Interviewer: The target is a Transcriptional regulator TetR C-terminal Proteobacteria type domain-containing protein from the Terrabacteria group, and the binder is a 66-residue minibinder. What kind of protein is this target?
Target sequence: MNTAAANETPAEQIKYIALGALEDVRRQPEVFRFYLNLFTQPKLDPVVAKYSKMLMDEQARQFEVQTEMFKKLGVKNPRKRSLYFSSTLQGIMLMFSTYPDNFPLEEVKAQIIEEFCCL
Starting binder: MSKKKKKREKYRKQFRDMFDFLEPMLDQFRDVGAIDDEEYEELKESFKKILRKVDEDFEELIEEDN

Predicted structure:
Amino acid sequence: MNTAAANETPAEQIKYIALGALEDVRRQPEVFRFYLNLFTQPKLDPVVAKYSKMLMDEQARQFEVQTEMFKKLGVKNPRKRSLYFSSTLQGIMLMFSTYPDNFPLEEVKAQIIEEFCCL
Amino acid sequence: MSKKKKKREKYRKQFRDMFDFLEPMLDQFRDVGAIDDEEYEELKESFKKILRKVDEDFEELIEEDN
């Protein structure tokens, strides 16, 4: 394992992020749904609401790392593209976590890679 | 066990499972070269601080409900 970005291109970095996220939700869809509930329904318990803010702040830091990958990929508007990627990926994860038996995961996985991991 | 205490123990487990689900993404960021070792340690420590705070707060809440 190397610490330098020189071993993986930006396209490969984005690809592996998408593949990892989709594999993780395949293994634990109920955990992913809980994660989404923190951002959509924070009011059930005041302690839960506190942690959704803390998690949002941490995710903003990780989102900037992801945006830098798109900047290095050379896209015209890296932040907008990064937002679109995250929105698309989370939509796929939501649909798959809800309808795993009827969702064509391999086809959709290939589509997101083709869309986002090339110029 | 009271309904309130049982619900809070369920949340504690769900948060732990969620952090275990999210933490490997930091390892992946480093493994693919998206962040260097210094950035990795900063993000990992920030993540650990959140998890510790969650564990401590829920432990207090569960004990108060005793």

Designer: TetR-family proteins are bacterial regulators that bind DNA through one end, while the C-terminal domain typically senses small molecules and pairs two copies together. The sequence here may be only one domain of the full protein.

Interviewer: Where on it does the binder sit?

Designer: On a mostly helical surface. One greasy patch on the target is built from V31, F34, Y35, L38, V47, V48, Y51 and L55, and a second from I17, V65 and M69. Charged residues lie around them: D24, D45, K50, E58 and R61. The binder is two helices joined by a loop. Its helix 1 lays F15, M18, F21, L22 and F29 along the greasy patches, and its helix 2 adds V54, D57, F58 and L61. Structures and verdicts alike come from a prediction model's view of the interface, not from a lab.

Interviewer: The starting design is the first reference. What happens with Q14Y + F15D + K53M, two mutations in helix 1 and one in helix 2?

Designer: The design is inferior by the score, so the reference stays. In the reference, the binder's F15 is buried against the target's F34, L38, V48 and Y51, Q14 rests on F34, and K53 touches M54 while sitting near K50, a like charge. For the variant the model commits to no interface, so the new contacts can't be read. F15D puts a negative charge where a greasy ring was, which probably hurts, but the three mutations are not separated.

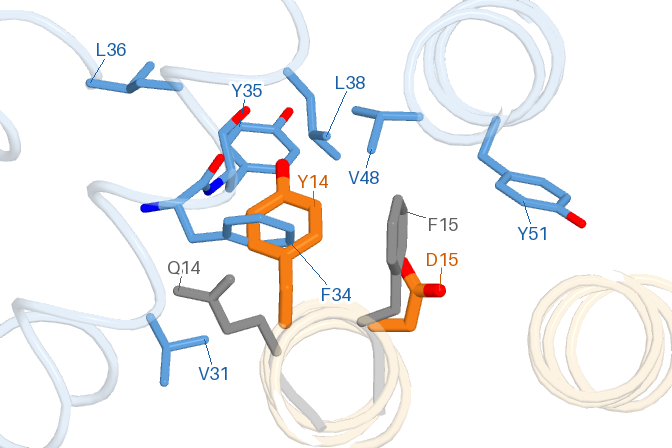
Q14Y and F15D, with the new side chains (orange) laid onto the earlier design's pose over the old ones (gray), near target residues F34, L38, V48 and Y51 (blue). Only one of the repeated predictions is pictured each time, with dashes for its possible hydrogen bonds; a bond that most other predictions lack is treated as absent in the text.

Interviewer: Next is F29L + D31Y in helix 1, with L61R near the end of helix 2.

Designer: Its predicted effect is strongly negative, and the reference is unchanged. F29 packs against I17, Q62, V65 and M69 of the target, and L61 against V47, while D31 has no lasting contact. Again there is no trustworthy interface to inspect. The trio gives up an aromatic ring and places a charge beside a greasy valine, and either could plausibly contribute.

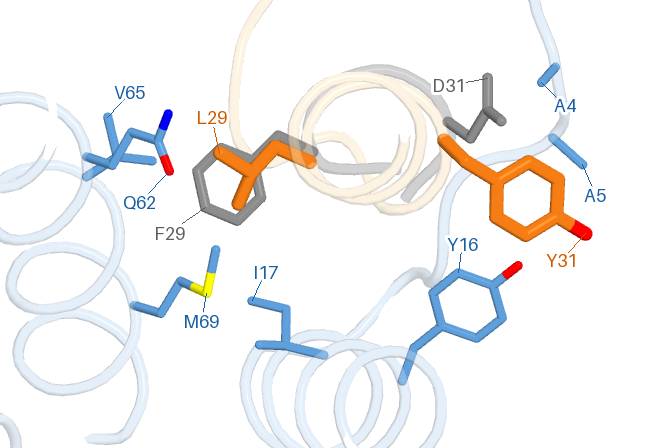
F29L and D31Y, drawn with target residues Y16, I17, Q62, V65 and M69.

Interviewer: Then A34T in the loop, with V54L and D57L in helix 2.

Designer: This one is predicted to bind far more weakly, so it is set aside. The binder's D57 forms a salt bridge with the target's K50 and a hydrogen bond to Y51; V54 also packs on Y51, and A34 only grazes Q13, V65 and M69. Leucine at 57 can make neither polar contact, a likely cost. The model settles on no clear arrangement, and the shares of the three mutations stay unknown.

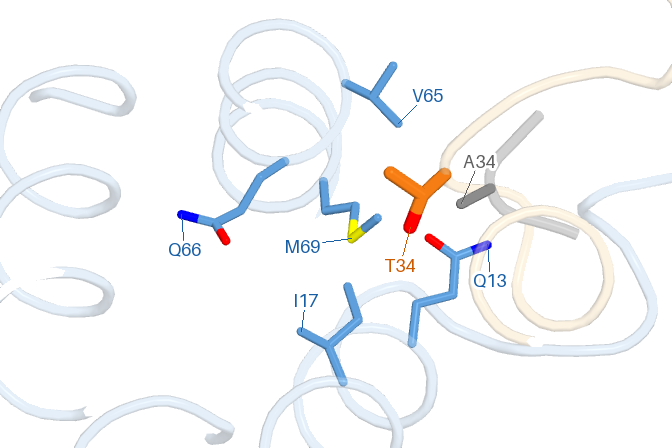
A34T, laid onto the earlier design's pose, with target residues Q13, V65 and M69.

Interviewer: What about V54I by itself?

Designer: It is predicted to diminish binding, and the reference holds. V54 sits in helix 2 against the target's Y51. Isoleucine is just as greasy but slightly larger, so the space beside Y51 may be too tight for it. That is a guess, since the model is unsure how this variant docks.

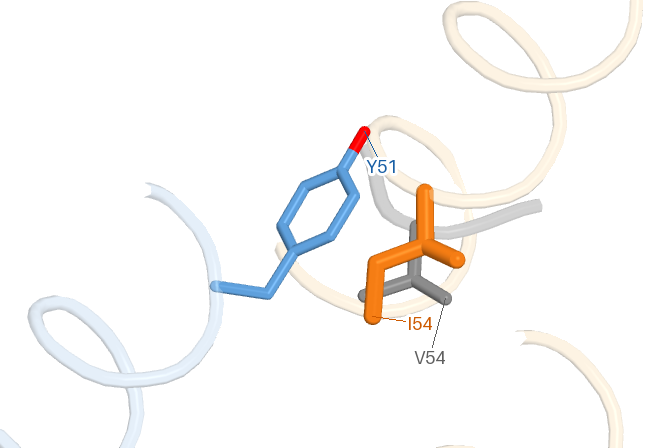
V54I, next to target residue Y51.

Interviewer: And D57W, also a lone mutation in helix 2?

Designer: Predicted to be very harmful; the reference does not move. The binder's D57 pairs with K50 and hydrogen-bonds to Y51. Tryptophan is large and has no negative charge to offer K50, which is the simplest explanation. Here too, the predicted interface is too uncertain to show what the new residue touches.

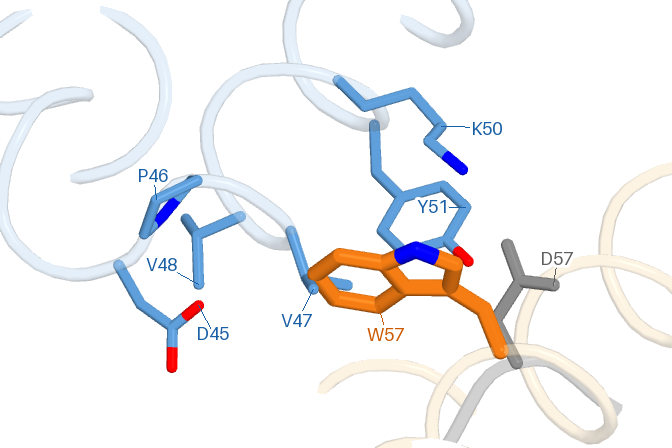
D57W, laid onto the earlier design's pose, with target residues V47, K50 and Y51.

Interviewer: D57S puts a small polar residue at the same place. How does it do?

Designer: It is inferior to the reference, though the predicted loss is not as severe as with tryptophan. Serine is polar but uncharged, so the salt bridge to the target's K50 cannot form. That suggests the charge itself matters at 57, not just polarity. The model has no firm pose for this design either.

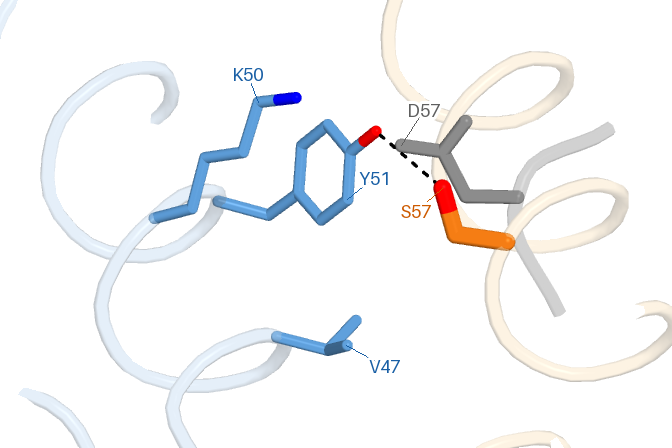
D57S, with target residues V47, K50 and Y51.

Interviewer: Now R8D + F29R in helix 1, with L43R in helix 2.

Designer: The predicted effect is negative, and the reference is kept. R8 forms a salt bridge with the target's D45, F29 fills the patch around I17, V65 and M69, and L43 lies against R61. The mutations set a negative charge facing D45 and a positive one facing R61, and they replace a greasy ring with a charge. Repulsion and lost packing are likely reasons, though no single mutation can be blamed and the binding pose is left unresolved.

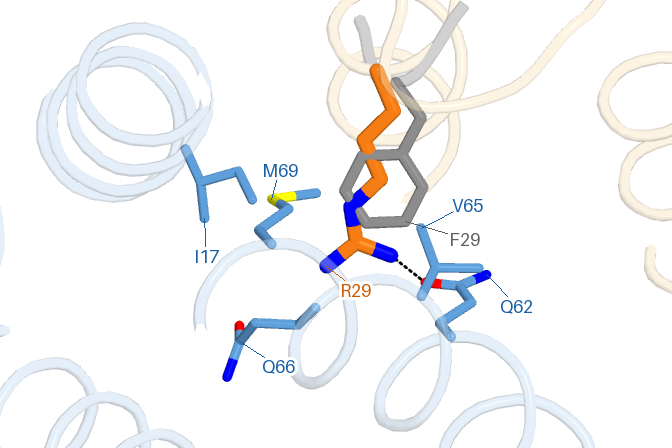
F29R, with target residues I17, Q62, V65, Q66 and M69.

Interviewer: M18L swaps one greasy side chain for another in helix 1. What does it do?

Designer: It is superior by the score and becomes the new reference. M18 packs on the target's F34, Y35, L38 and L55. L18 keeps F34, Y35 and L55, gives up L38 and picks up V31. The number of contacts hardly changes, so the gain may come from leucine's more compact shape suiting this greasy pocket.

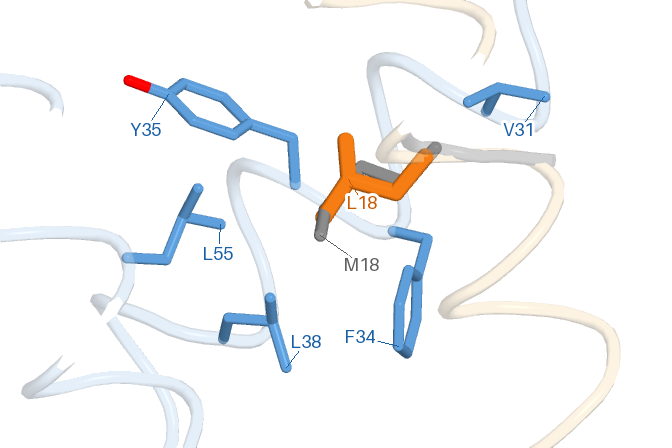
M18L, with target residues V31, F34, Y35, L38 and L55.

Interviewer: With L18 in the reference, what about D37N, at the start of helix 2?

Designer: It is predicted to be harmless, about level with the reference, which stays as it is. Neither D37 nor N37 holds a steady contact with the target, so removing this charge has little to act on.

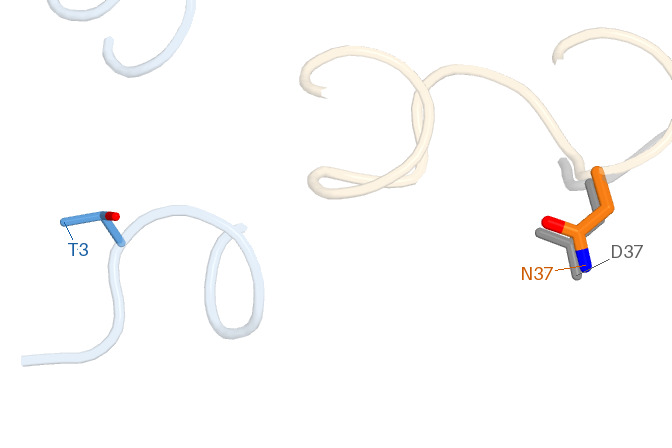
D37N, with target residue T3.

Interviewer: Then F21N in helix 1, with S46W and D57L in helix 2.

Designer: It is far inferior, and the reference remains. F21 packs on the target's D24, V25, Q28, V31 and F32, S46 hydrogen-bonds to E58, and D57 holds K50 and Y51. The variant trades a greasy ring for a small polar group and also loses the charge at 57. Both changes plausibly hurt, but they come together, and the model finds no pose it trusts.

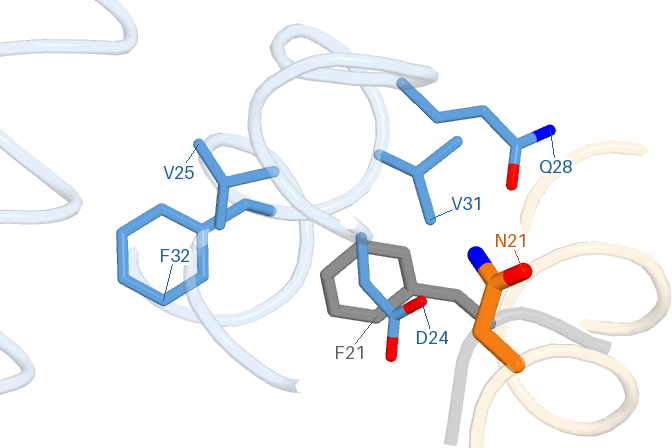
F21N, laid onto the earlier design's pose, with target residues D24, V25, Q28, V31 and F32.

Interviewer: L18K returns to position 18 on its own. What is the verdict?

Designer: Predicted to weaken binding greatly, so L18 stays. The leucine sits among the target's V31, F34, Y35 and L55. Lysine brings a positive charge into those greasy surroundings, with no acidic partner among them, and that most likely explains the loss. The interface itself is no longer predicted with any confidence.

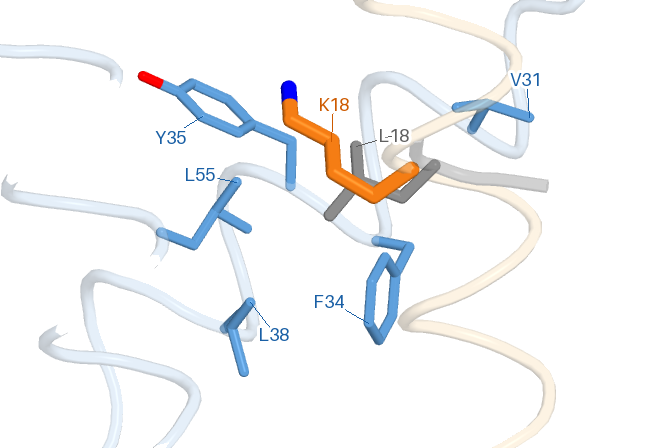
L18K, with target residues V31, F34, Y35, L38 and L55.

Interviewer: The next design joins F19L and L26A in helix 1 with D57P in helix 2.

Designer: It is predicted to be very harmful and is not carried forward. This time the interface can be read. P57 loses the salt bridge to the target's K50 and both contacts with Y51, and A26 no longer reaches Q62. Position 19 only brushes L55 before and after. Elsewhere, the binder's R8 gains a salt bridge with D45, but E42 loses one with R61. Proline has no charge for K50, a likely part of the loss, though the trio doesn't isolate it.

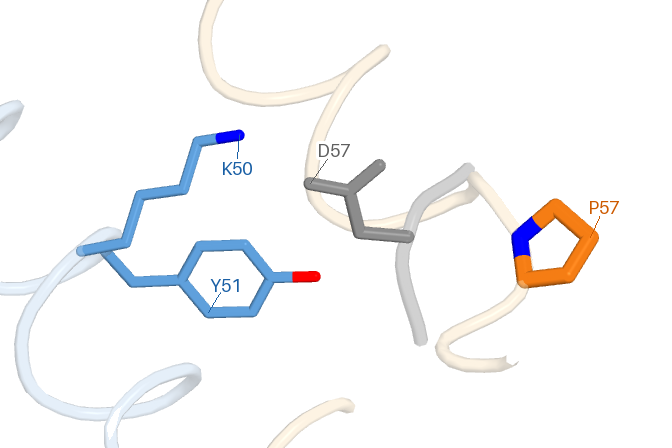
D57P, with target residues K50 and Y51.

Interviewer: What does R30Y do, alone in helix 1?

Designer: It is predicted to boost binding, and Y30 enters the reference. The contacts don't really explain why. R30 merely grazes the target's A6, and Y30 has no steady contact at all. Further along, the binder's K7 gains a salt bridge with D45 and Y11 a hydrogen bond to D45, while Y11 loses its packing on F34 and F47 its packing on E58.

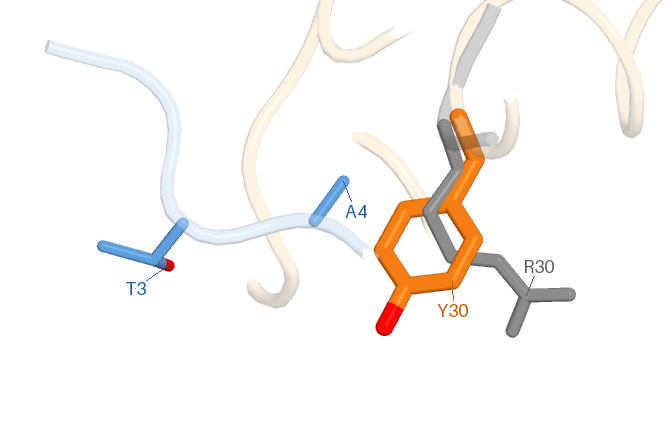
R30Y, with target residues T3 and A4.

Interviewer: And Y11F + A34G + L43I, which touches both helices and the loop?

Designer: Far inferior by the score, so the reference is unchanged. Y11 hydrogen-bonds to the target's D45 and packs on V47 and V48, A34 touches M69, and L43 lies on R61. Phenylalanine lacks the hydroxyl group and cannot keep that hydrogen bond, which may matter. The other two mutations could contribute as well, and the pose is too doubtful to tell.

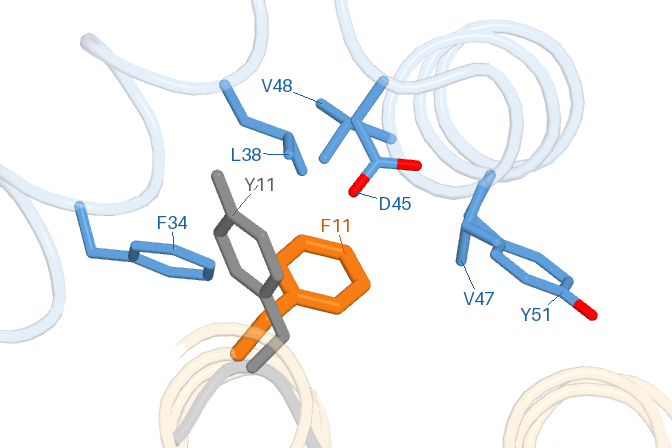
Y11F, with target residues F34, D45, V47, V48 and Y51.

Interviewer: Now F21W + Q28R in helix 1, with I35V in the loop.

Designer: This design is predicted to bind more tightly, and all three mutations join the reference. W21 keeps every contact F21 has with the target, then adds M93 and a hydrogen bond to the backbone of D24. R28 gives up Q28's hydrogen bond to the backbone of Y16, but gains one to the backbone of G20 and a salt bridge with D24. V35 still packs on V65. A larger aromatic ring and a charge matched to D24 are plausible reasons, but the credit can't be divided.

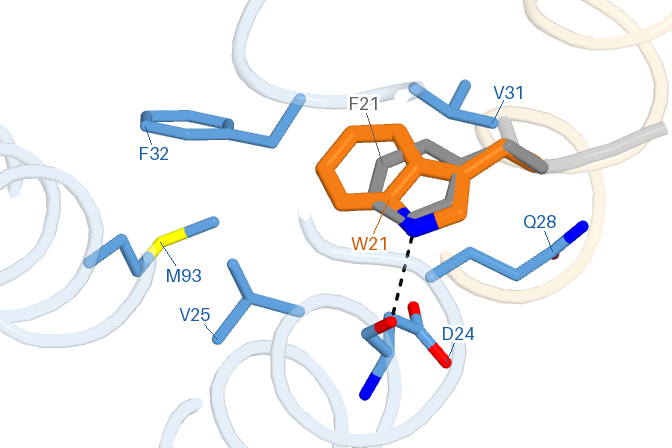
F21W, with target residues D24, V25, Q28, V31, F32 and M93.

Interviewer: What follows from D31H, in helix 1?

Designer: There is no clear change, so the reference keeps D31. The aspartate hydrogen-bonds to the target's Y16 and packs on it, and its backbone bonds to that of A6. H31 keeps only the packing on Y16. Nearby, the binder's V32 gains a backbone hydrogen bond with E8 and L26 packs on Q62, which may offset what is lost.

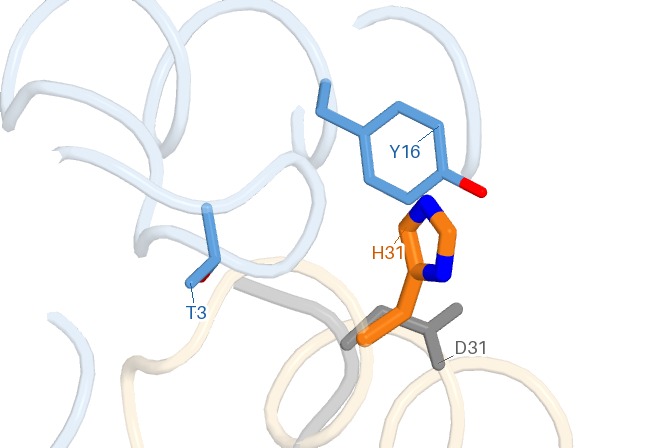
D31H, with target residues T3 and Y16.

Interviewer: Then Y11F in helix 1, with D57P and F58N in helix 2.

Designer: The predicted effect is strongly negative, and the design is dropped. F11 still packs on the target's F34 and V48 and adds L38, but its contact with D45 goes. P57 loses K50 and Y51, and N58 loses V47 and Y51. The whole pose shifts too. Losing both a charge and a greasy ring from helix 2 is a reasonable suspect, though the mutations are not told apart.

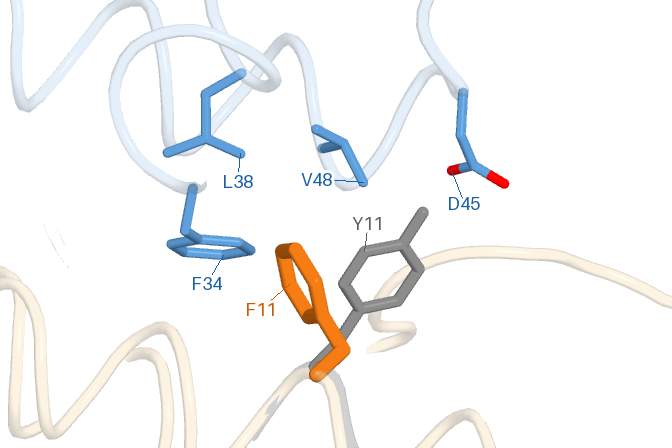
Y11F, with target residues F34, L38, D45 and V48.

Interviewer: L22F enlarges a greasy side chain in helix 1. How does it fare?

Designer: It is predicted to be harmful, and L22 stays. Leucine packs on the target's Y35 and L55, whereas F22 keeps Y35, loses L55 and touches Q59. The binder's M25 also loses I17 and A21. The bulkier ring may be crowding its neighbors, even though F47 picks up L55 and Q62.

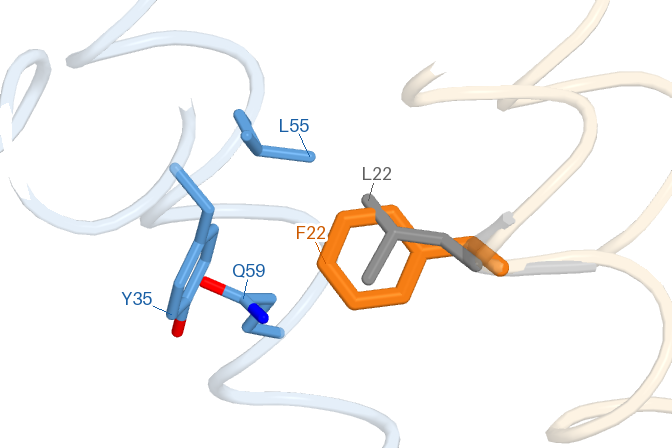
L22F, with target residues Y35, L55 and Q59.

Interviewer: And L22F again, now with M25G in helix 1 and S46T in helix 2?

Designer: Also inferior to the reference, which stands. F22 now touches Y35, L55 and Q59 of the target, but G25, with no side chain to pack, loses I17 and A21. T46 packs on E58 without S46's hydrogen bonds to E58 and R61. The lost contacts at 25 and 46 fit the result, yet L22F is predicted to be harmful even alone, so the shares stay unclear.

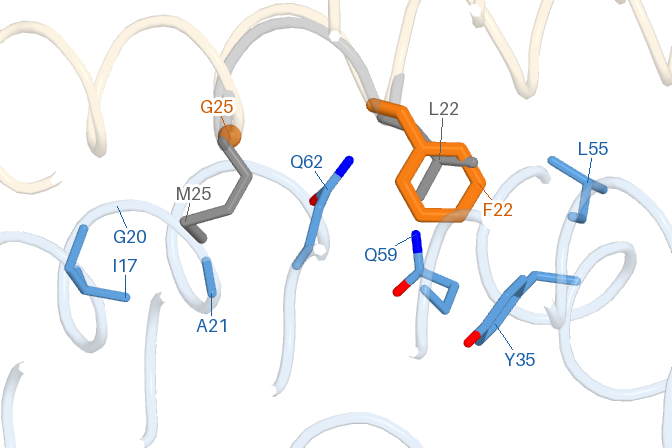
L22F and M25G, with target residues I17, A21, Y35, L55, Q59 and Q62.

Interviewer: Which design stands as the overall best?

Designer: The reference carrying M18L, F21W, Q28R, R30Y and I35V. It is predicted to be far superior to the starting design, with a confidently modelled interface.
Final binder: MSKKKKKREKYRKQFRDLFDWLEPMLDRFYDVGAVDDEEYEELKESFKKILRKVDEDFEELIEEDN

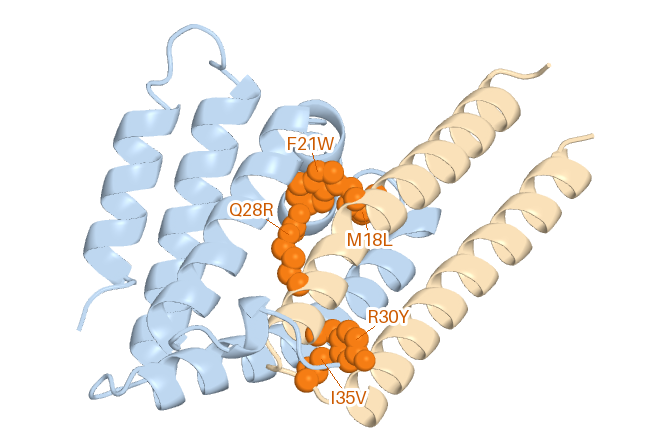
The whole final complex, with the target in pale blue, the binder in pale orange and the side chains that differ from the start as orange spheres.

Interviewer: So what does this target want from a binder?

Designer: The predictions favor a greasy, well-fitted helix 1. Position 18 does best with leucine: methionine is weaker, and lysine is far worse. Position 22 also favors leucine over phenylalanine, so more bulk is not always better. Position 21 seems to want a large aromatic ring against the target's V25, V31 and F32, and phenylalanine looks suited to 15 and 29, but the evidence at all three comes from combined mutations.

Charge should match the target's own. Aspartate at 57, facing K50 and Y51, is the clearest case: tryptophan and serine each lose on their own, and leucine and proline appear only in losing combinations. Arginine at 28, facing D24, looks promising, though it arrives with two other mutations. Tyrosine at 11, near D45, seems worth keeping, since phenylalanine there appears only in losing combinations.

Valine at 54 is favored over isoleucine beside Y51. Tyrosine at 30 is predicted to help for reasons the contacts don't show, while D37N and D31H change little. The main things to avoid are charges pushed into the greasy patches, extra bulk at 22 or 54, and any loss of the negative charge at 57.